Student: What are we starting from?

Tutor: An antibody Fv against NIF3, an NGG1p interacting factor from Pseudomonadota. Structures and binding outcomes here are all computed, not measured.

Student: Here are the sequences, numbered sequentially along each chain.

Target: MGKNETSRYQVVCYVPESHTESVKQAMFAAGAGQFNGYSHCCWQTRGTAQFMPDESANPYIGHQHERSQLTEIKLEIYCDRHCLAEVVQAMKISHPYEVPAFGVFAMVEVD

Starting Fv: VH: QVQLVQSGPEVKKPGTSMKISCKASGFTSLLYLIQWVRQARGQRLEWIGWIFFGTGKTNYAQKFQERVTITRDMSTSTAYMELSSLRSEDTAVYYCAALLLGQFYLQYWGQGTLVTVSS VL: DIQMTQSPSSLSASVGDRVTITCRASQSDVLGVNWYQQKPGRAPKLLIYAADELESGVPSRFSGSGSGTDFTLTISSLQPEDFATYYCQQNDDIKLTFGQGTKLEIK

The two are predicted to dock like this:
Amino acid sequence: MGKNETSRYQVVCYVPESHTESVKQAMFAAGAGQFNGYSHCCWQTRGTAQFMPDESANPYIGHQHERSQLTEIKLEIYCDRHCLAEVVQAMKISHPYEVPAFGVFAMVEVD
Amino acid sequence: QVQLVQSGPEVKKPGTSMKISCKASGFTSLLYLIQWVRQARGQRLEWIGWIFFGTGKTNYAQKFQERVTITRDMSTSTAYMELSSLRSEDTAVYYCAALLLGQFYLQYWGQGTLVTVSS
Amino acid sequence: DIQMTQSPSSLSASVGDRVTITCRASQSDVLGVNWYQQKPGRAPKLLIYAADELESGVPSRFSGSGSGTDFTLTISSLQPEDFATYYCQQNDDIKLTFGQGTKLEIK
């Protein structure tokens, strides 16, 4: 099953709590979160992000070779193929980080 | 109706800075970018950078990264572009243009601001 | 970096002519190519977005086509107000890249 045949996607990104509403609204404005008469549809989960910068990193948070942790919101927002590129770009623009952590997952249609 | 109105022309000496304003009116939300572009006489349009009005996040072209600062004032709905260490080759008409998130084209343009850099 | 090359750089034509301007990008872009008209002393004006969508208020004699790296702007029957410079523009992760322009002059 090729991704080019997929009509729907789940866009997942991780956002500091201070910017969660900004990112959601940007993604909705680009067409995300619309489903059968509902708009602004989103699932979000508060969680702990962690990472350890290596020698090549220029950490904004933390120090090289030390584990860092911070609270972030995981956003999961549905979108159709036709607006996927716009939704991802809107997410990146509104996100506080230059390189946000995110993923795009193809949805299999099931009756 | 969306309008972008820029500050007036400037004449500057090399080595100084200039700062252009772009007042935006008629937007119904803060979900827009102000893009800055310049055009030297007889040359193509050259991208300088953008600011997302909702958060103030910026992105600059690498060529201008060390000399440009783009800011905004939410209370006056105005974006600013400042270019430092001016050179004669910075002489150009500078435009602001607006892009709504989800519509990745430049629908609204300011009238342009001529900046002349000469000794 | 994306490079955009327009063809021709300049063109002379008469009122009523069919005019075609082409734009080649060094790589494809999922957001599509936009076309602008610029008259001397004025800001550019959007004509076509997403390769083939006509902006509101733009006359239907303007049309766009193309995909991938090759794009075309067509004016089906040239009018006196159409003499201007035309630019194509592509996004590269919201970084703007413009073609060098095509100056359309009266013959």

How does it sit?

Tutor: Mostly against target helices. Heavy-chain Leu33, Trp50, Phe52, Leu101 and Phe104 surround target Ile93 together with light-chain Ile94. Heavy-chain Leu31 lies against target Gln25 and Ala26, while light-chain Val30 and Leu31 cover target Ala85.

Student: The first candidate combines heavy-chain F52D and G102K with light-chain V30F. What happens?

Tutor: It is predicted to diminish binding sharply, leaving no reliable pose. Phe52 lay against target Ile93 and Ser94, Gly102 grazed Ala30 and Glu86, and Val30 met Ala85. Burying new charges could be costly, but no single replacement can be blamed.

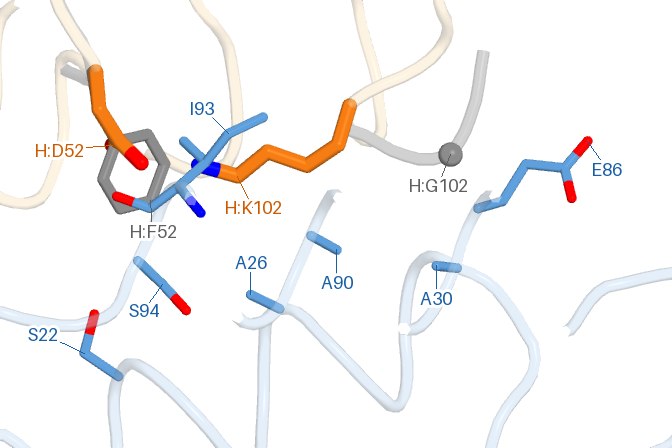
Heavy-chain G102K and F52D laid onto the earlier pose near target Ala30, Glu86, Ile93 and Ser94, with old side chains gray, new ones orange and target residues blue. Each close-up shows one of several predicted models, with close polar atoms joined by dashes; the description keeps to bonds found in a majority of the models.

Student: What about light-chain I94L, in CDR-L3?

Tutor: That is a poorer predicted binder. Isoleucine touches target Gln89 and Ile93, whereas leucine, branching farther from the backbone, keeps only Ile93.

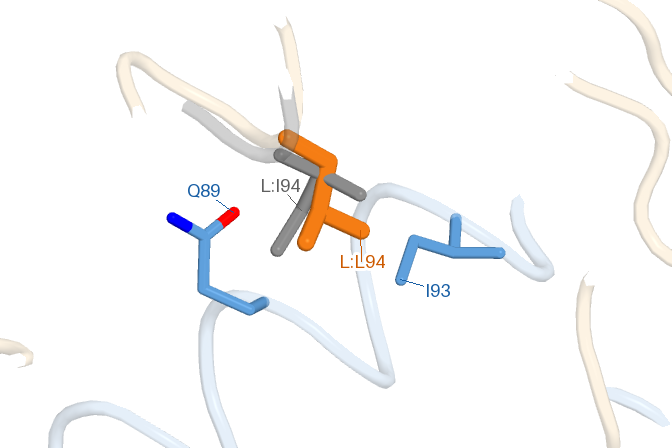
Light-chain I94L beside target Gln89 and Ile93.

Student: Heavy-chain F104I, in CDR-H3?

Tutor: Predicted binding diminishes. The ring spans target Glu86, Gln89 and Ile93, while isoleucine only skims the first two, probably lacking the reach. A new contact between heavy-chain Leu101 and target Ala90 doesn't compensate.

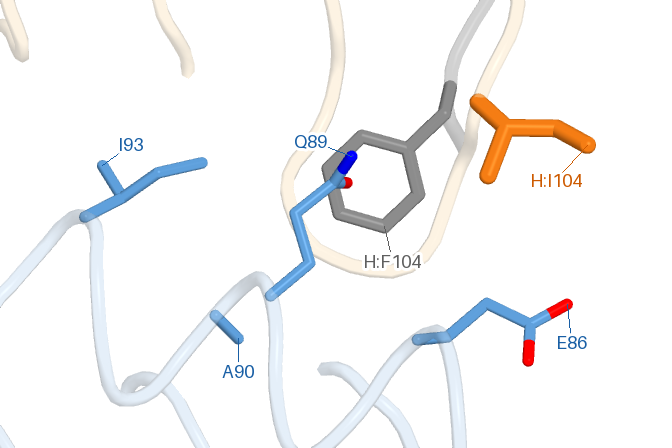
Heavy-chain F104I near target Glu86, Gln89 and Ile93.

Student: And light-chain L31S, in CDR-L1?

Tutor: Predicted binding is essentially unchanged. Serine gives up leucine's contacts with target Ala85 and Glu86. Possibly offsetting that, heavy-chain Leu101 reaches target Ala90, and heavy-chain Gly102 and Gln103 gain backbone hydrogen bonds to target Gln89.

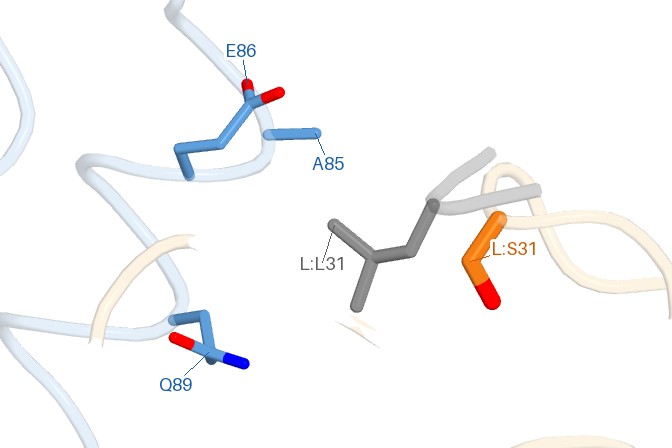
Light-chain L31S near target Ala85, Glu86 and Gln89.

Student: How does heavy-chain F104E fare?

Tutor: It is a far poorer predicted binder, with no trustworthy pose. A carboxylate replaces the ring beside target Glu86 and Ile93, so charge repulsion and lost nonpolar packing are plausible causes.

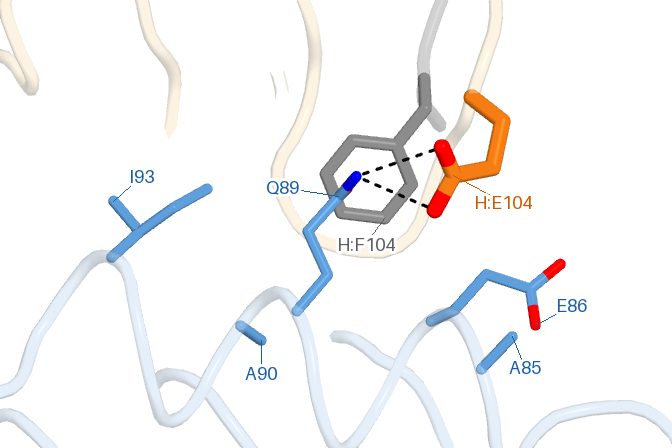
Heavy-chain F104E near target Glu86, Gln89 and Ile93.

Student: And heavy-chain F104L?

Tutor: Predicted binding holds about level. Leucine keeps target Glu86 and Gln89 but loses Ile93, and light-chain Leu31 slips off Glu86. Apparently a nonpolar side chain with enough reach can stand in for the ring.

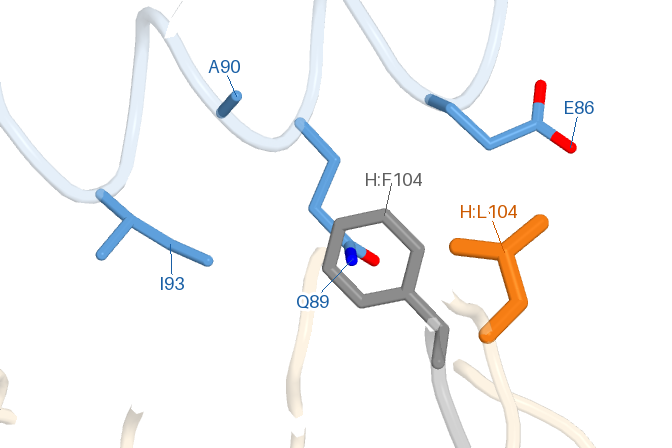
Heavy-chain F104L near target Glu86, Gln89 and Ile93.

Student: What about heavy-chain T55V, N59R and L101Y together?

Tutor: They are predicted to diminish binding greatly, and no dependable pose emerges. Thr55 brushed target His19 and Ser22, Asn59 brushed Glu98, and Leu101 sat against Ala26 and Ile93. Tyrosine may crowd that spot, though its effect isn't isolated.

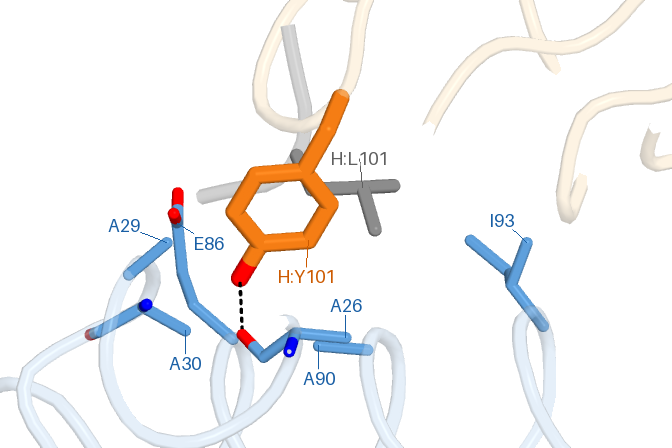
Heavy-chain L101Y near target Ala26, Ala90 and Ile93.

Student: Light-chain I94D?

Tutor: It makes little predicted difference. Aspartate hardly reaches target Gln89 and Ile93, but heavy-chain Phe104 picks up target Ala90 and light-chain Asp93 gains a backbone hydrogen bond to Gln89. Those gains may explain why it fares better than leucine.

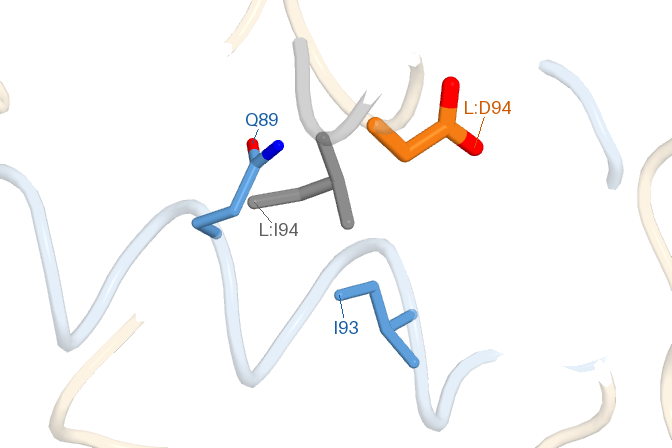
Light-chain I94D beside target Gln89 and Ile93.

Student: What does heavy-chain K57T do, in CDR-H2?

Tutor: Predicted binding diminishes steeply, and the pose becomes uncertain. Lysine hydrogen-bonds to the backbone of target Lys92, His95 and Tyr97, where a helix gives way to a loop. Exposed carbonyls there would suit its positive tip, and threonine is presumably too short to substitute.

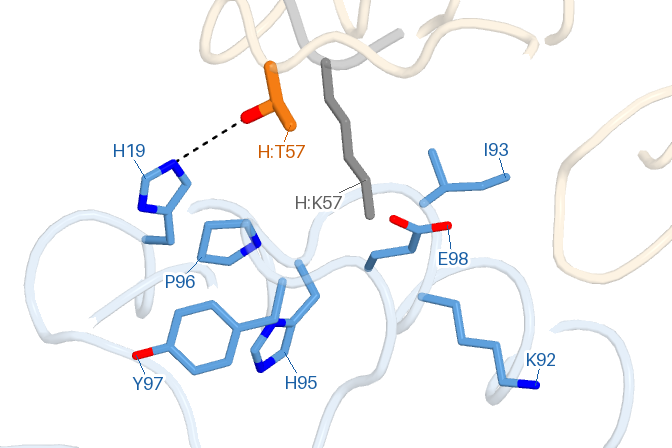
Heavy-chain K57T near target Lys92, His95 and Tyr97.

Student: Heavy-chain F104N?

Tutor: This candidate is a poorer predicted binder. Of the ring's three target partners, asparagine retains only a glancing touch on Gln89. A short polar group seems unable to cover this patch.

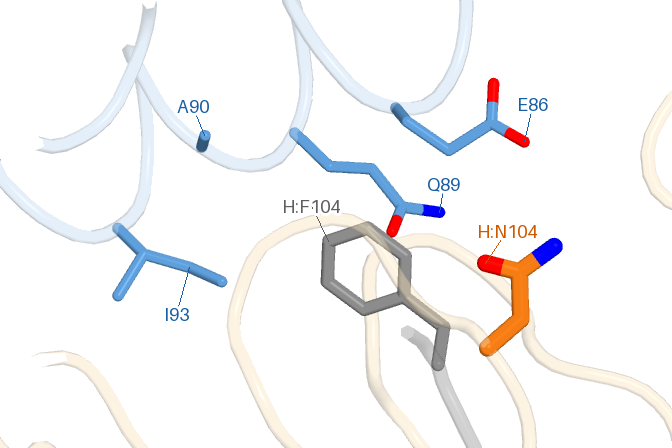
Heavy-chain F104N near target Glu86, Gln89 and Ile93.

Student: And heavy-chain W50F, in CDR-H2?

Tutor: It is predicted to diminish binding. Tryptophan rests on target Ile93, while the smaller ring makes no lasting contact. The starting design is still the current lead.

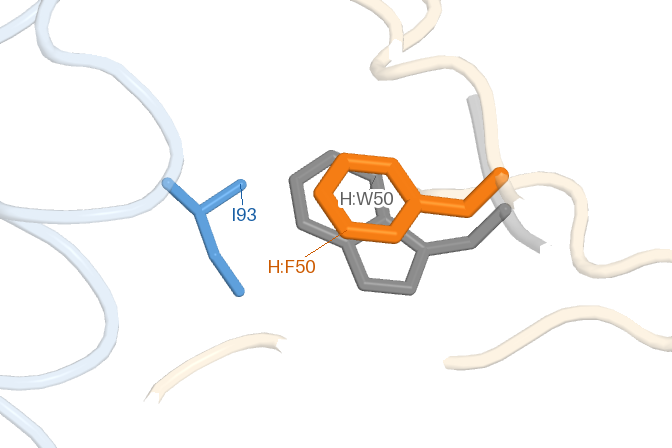
Heavy-chain W50F beside target Ile93.

Student: What about heavy-chain G54E, in the same loop?

Tutor: This replacement is predicted to boost binding, and the candidate becomes the current lead. Glycine had no stable contact. Glutamate lies against target Ser22 and hydrogen-bonds to it, a natural pairing of carboxylate and hydroxyl.

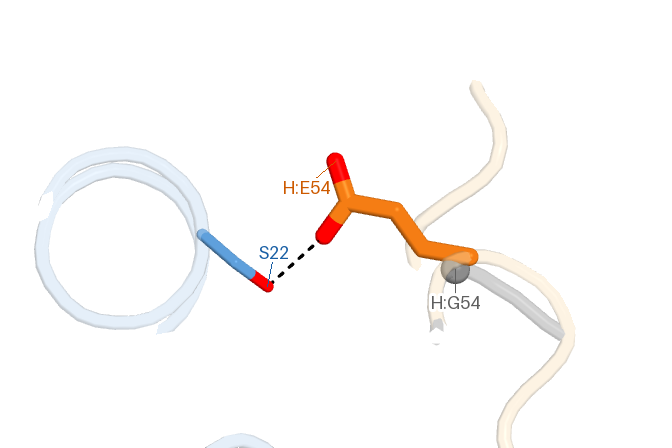
Heavy-chain G54E beside target Ser22.

Student: Then heavy-chain L101V, in CDR-H3?

Tutor: It gives a better predicted binder and is carried forward. Leucine touched target Ala26 and Ile93; valine touches Ala26 and Ala90. Heavy-chain Phe104 also trades target Ile93 for Ala85. A compact side chain may let the loop settle closer to these alanines.

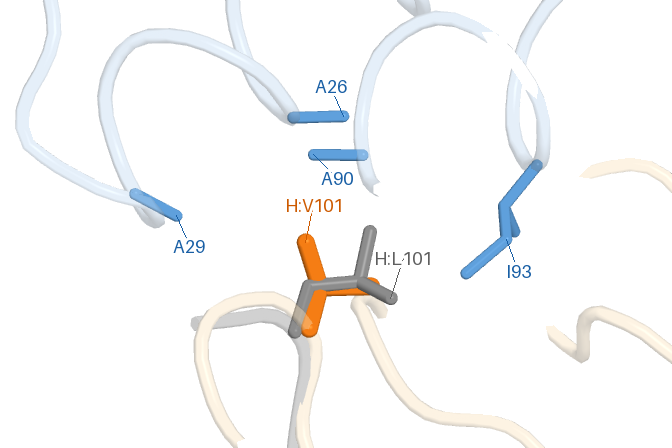
Heavy-chain L101V among target Ala26, Ala90 and Ile93.

Student: How about heavy-chain L99N and G102S with light-chain V30L?

Tutor: Together they are predicted to boost binding, so all three join the current lead. Ser102 rests on target Ala30, which glycine only grazed, and Leu30 firms up a contact with target Ala85 that had grown faint. Position 99 has no consistent contact either way. Heavy-chain Val101 also reaches target Ile93, while light-chain Asp93 loses packing against target Lys92 but keeps their salt bridge. Closer packing may help, but the credit can't be divided.

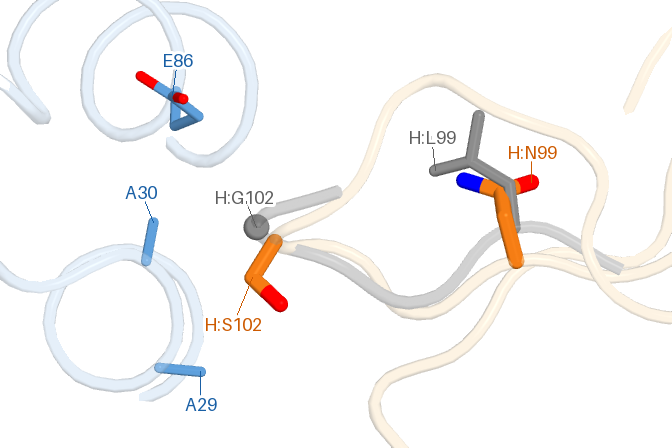
Heavy-chain G102S and L99N with target Ala29, Ala30 and Glu86.

Student: And heavy-chain V101F?

Tutor: Against the current lead, it is a much poorer predicted binder. Phenylalanine touches the same target Ala26, Ala90 and Ile93, and heavy-chain Phe104 regains Ile93, but heavy-chain Ser102 leaves target Ala30. Those contacts hardly explain so large a drop; the ring may be too bulky.

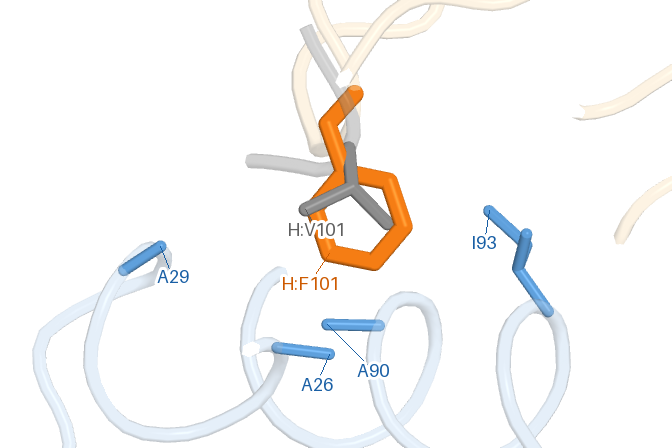
Heavy-chain V101F among target Ala26, Ala90 and Ile93.

Student: What of heavy-chain S102N with light-chain N91Q and D93P?

Tutor: That combination is predicted to diminish binding severely. Asn102 keeps target Ala30 and adds packing and a hydrogen bond to the backbone of Ala29. However, Gln91 loses a faint touch on target Gln89, Pro93 forfeits the salt bridge to target Lys92, and light-chain Leu31 leaves target Ala85 and Glu86. Proline might distort CDR-L3, though the cause is unresolved.

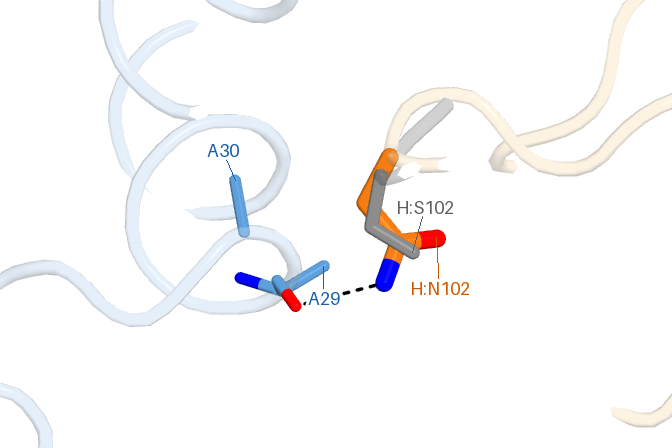
Heavy-chain S102N beside target Ala29 and Ala30.

Student: Light-chain D93N alone?

Tutor: Predicted binding stays much the same, and the current lead stands. A hydrogen bond to target Lys92 replaces the salt bridge, suggesting that a neutral polar partner is enough.

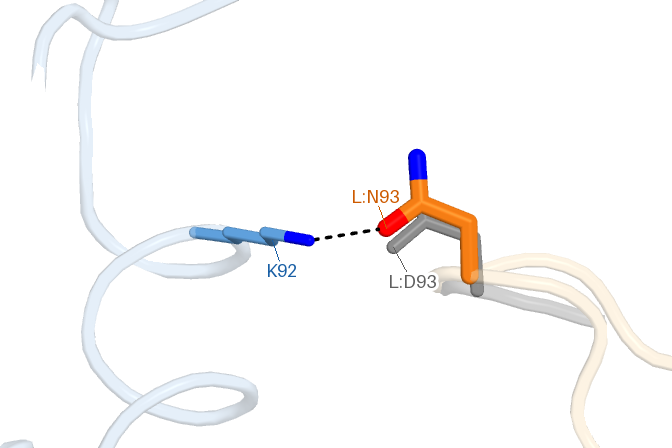
Light-chain D93N beside target Lys92.

Student: And heavy-chain W50F on the current lead?

Tutor: This time predicted binding is about unchanged, and tryptophan stays. Both rings now reach target Ile93, perhaps because the intervening replacements altered the fit. The same replacement can behave differently in different backgrounds.

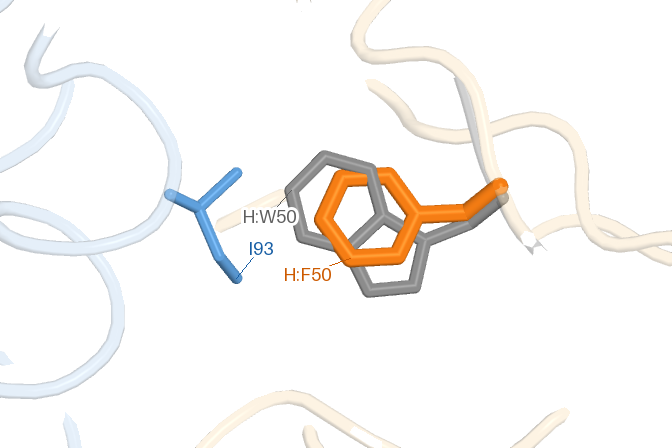
Heavy-chain W50F beside target Ile93.

Student: Which design is best overall?

Tutor: The one carrying heavy-chain G54E, L99N, L101V and G102S with light-chain V30L. It is a far better predicted binder than the start, with a confidently modelled interface.

Its sequence: VH: QVQLVQSGPEVKKPGTSMKISCKASGFTSLLYLIQWVRQARGQRLEWIGWIFFETGKTNYAQKFQERVTITRDMSTSTAYMELSSLRSEDTAVYYCAANLVSQFYLQYWGQGTLVTVSS VL: DIQMTQSPSSLSASVGDRVTITCRASQSDLLGVNWYQQKPGRAPKLLIYAADELESGVPSRFSGSGSGTDFTLTISSLQPEDFATYYCQQNDDIKLTFGQGTKLEIK

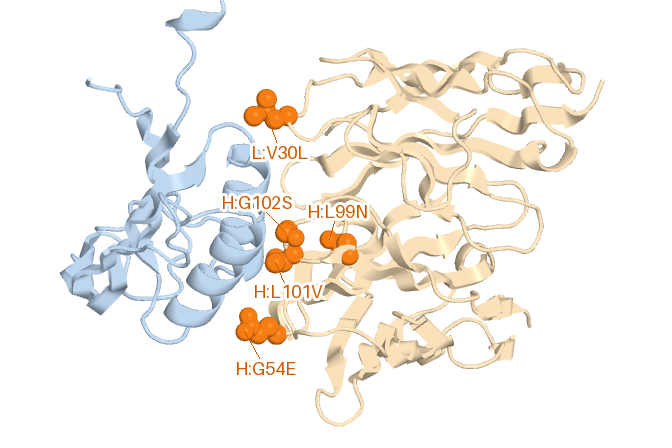
The final complex, with the target pale blue, the binder pale orange and side chains that differ from the start as orange spheres.

Student: So what does this target want?

Tutor: The predictions favor nonpolar cover for target Ile93, supplied by heavy-chain Leu33, Trp50, Phe52 and Val101 with light-chain Ile94. Heavy-chain 101 does best with compact valine against target Ala26 and Ala90, and heavy-chain 104 with phenylalanine or leucine across target Glu86 and Gln89.

Around that core, they favor heavy-chain Lys57 reaching the target backbone, heavy-chain Glu54 at target Ser22, and aspartate or asparagine at light-chain 93 facing target Lys92. Heavy-chain Ser102 and Asn99 and light-chain Leu30 are supported only as a group.

They argue against bulky rings at heavy-chain 101, threonine at heavy-chain 57, leucine at light-chain 94, and isoleucine, asparagine or especially glutamate at heavy-chain 104.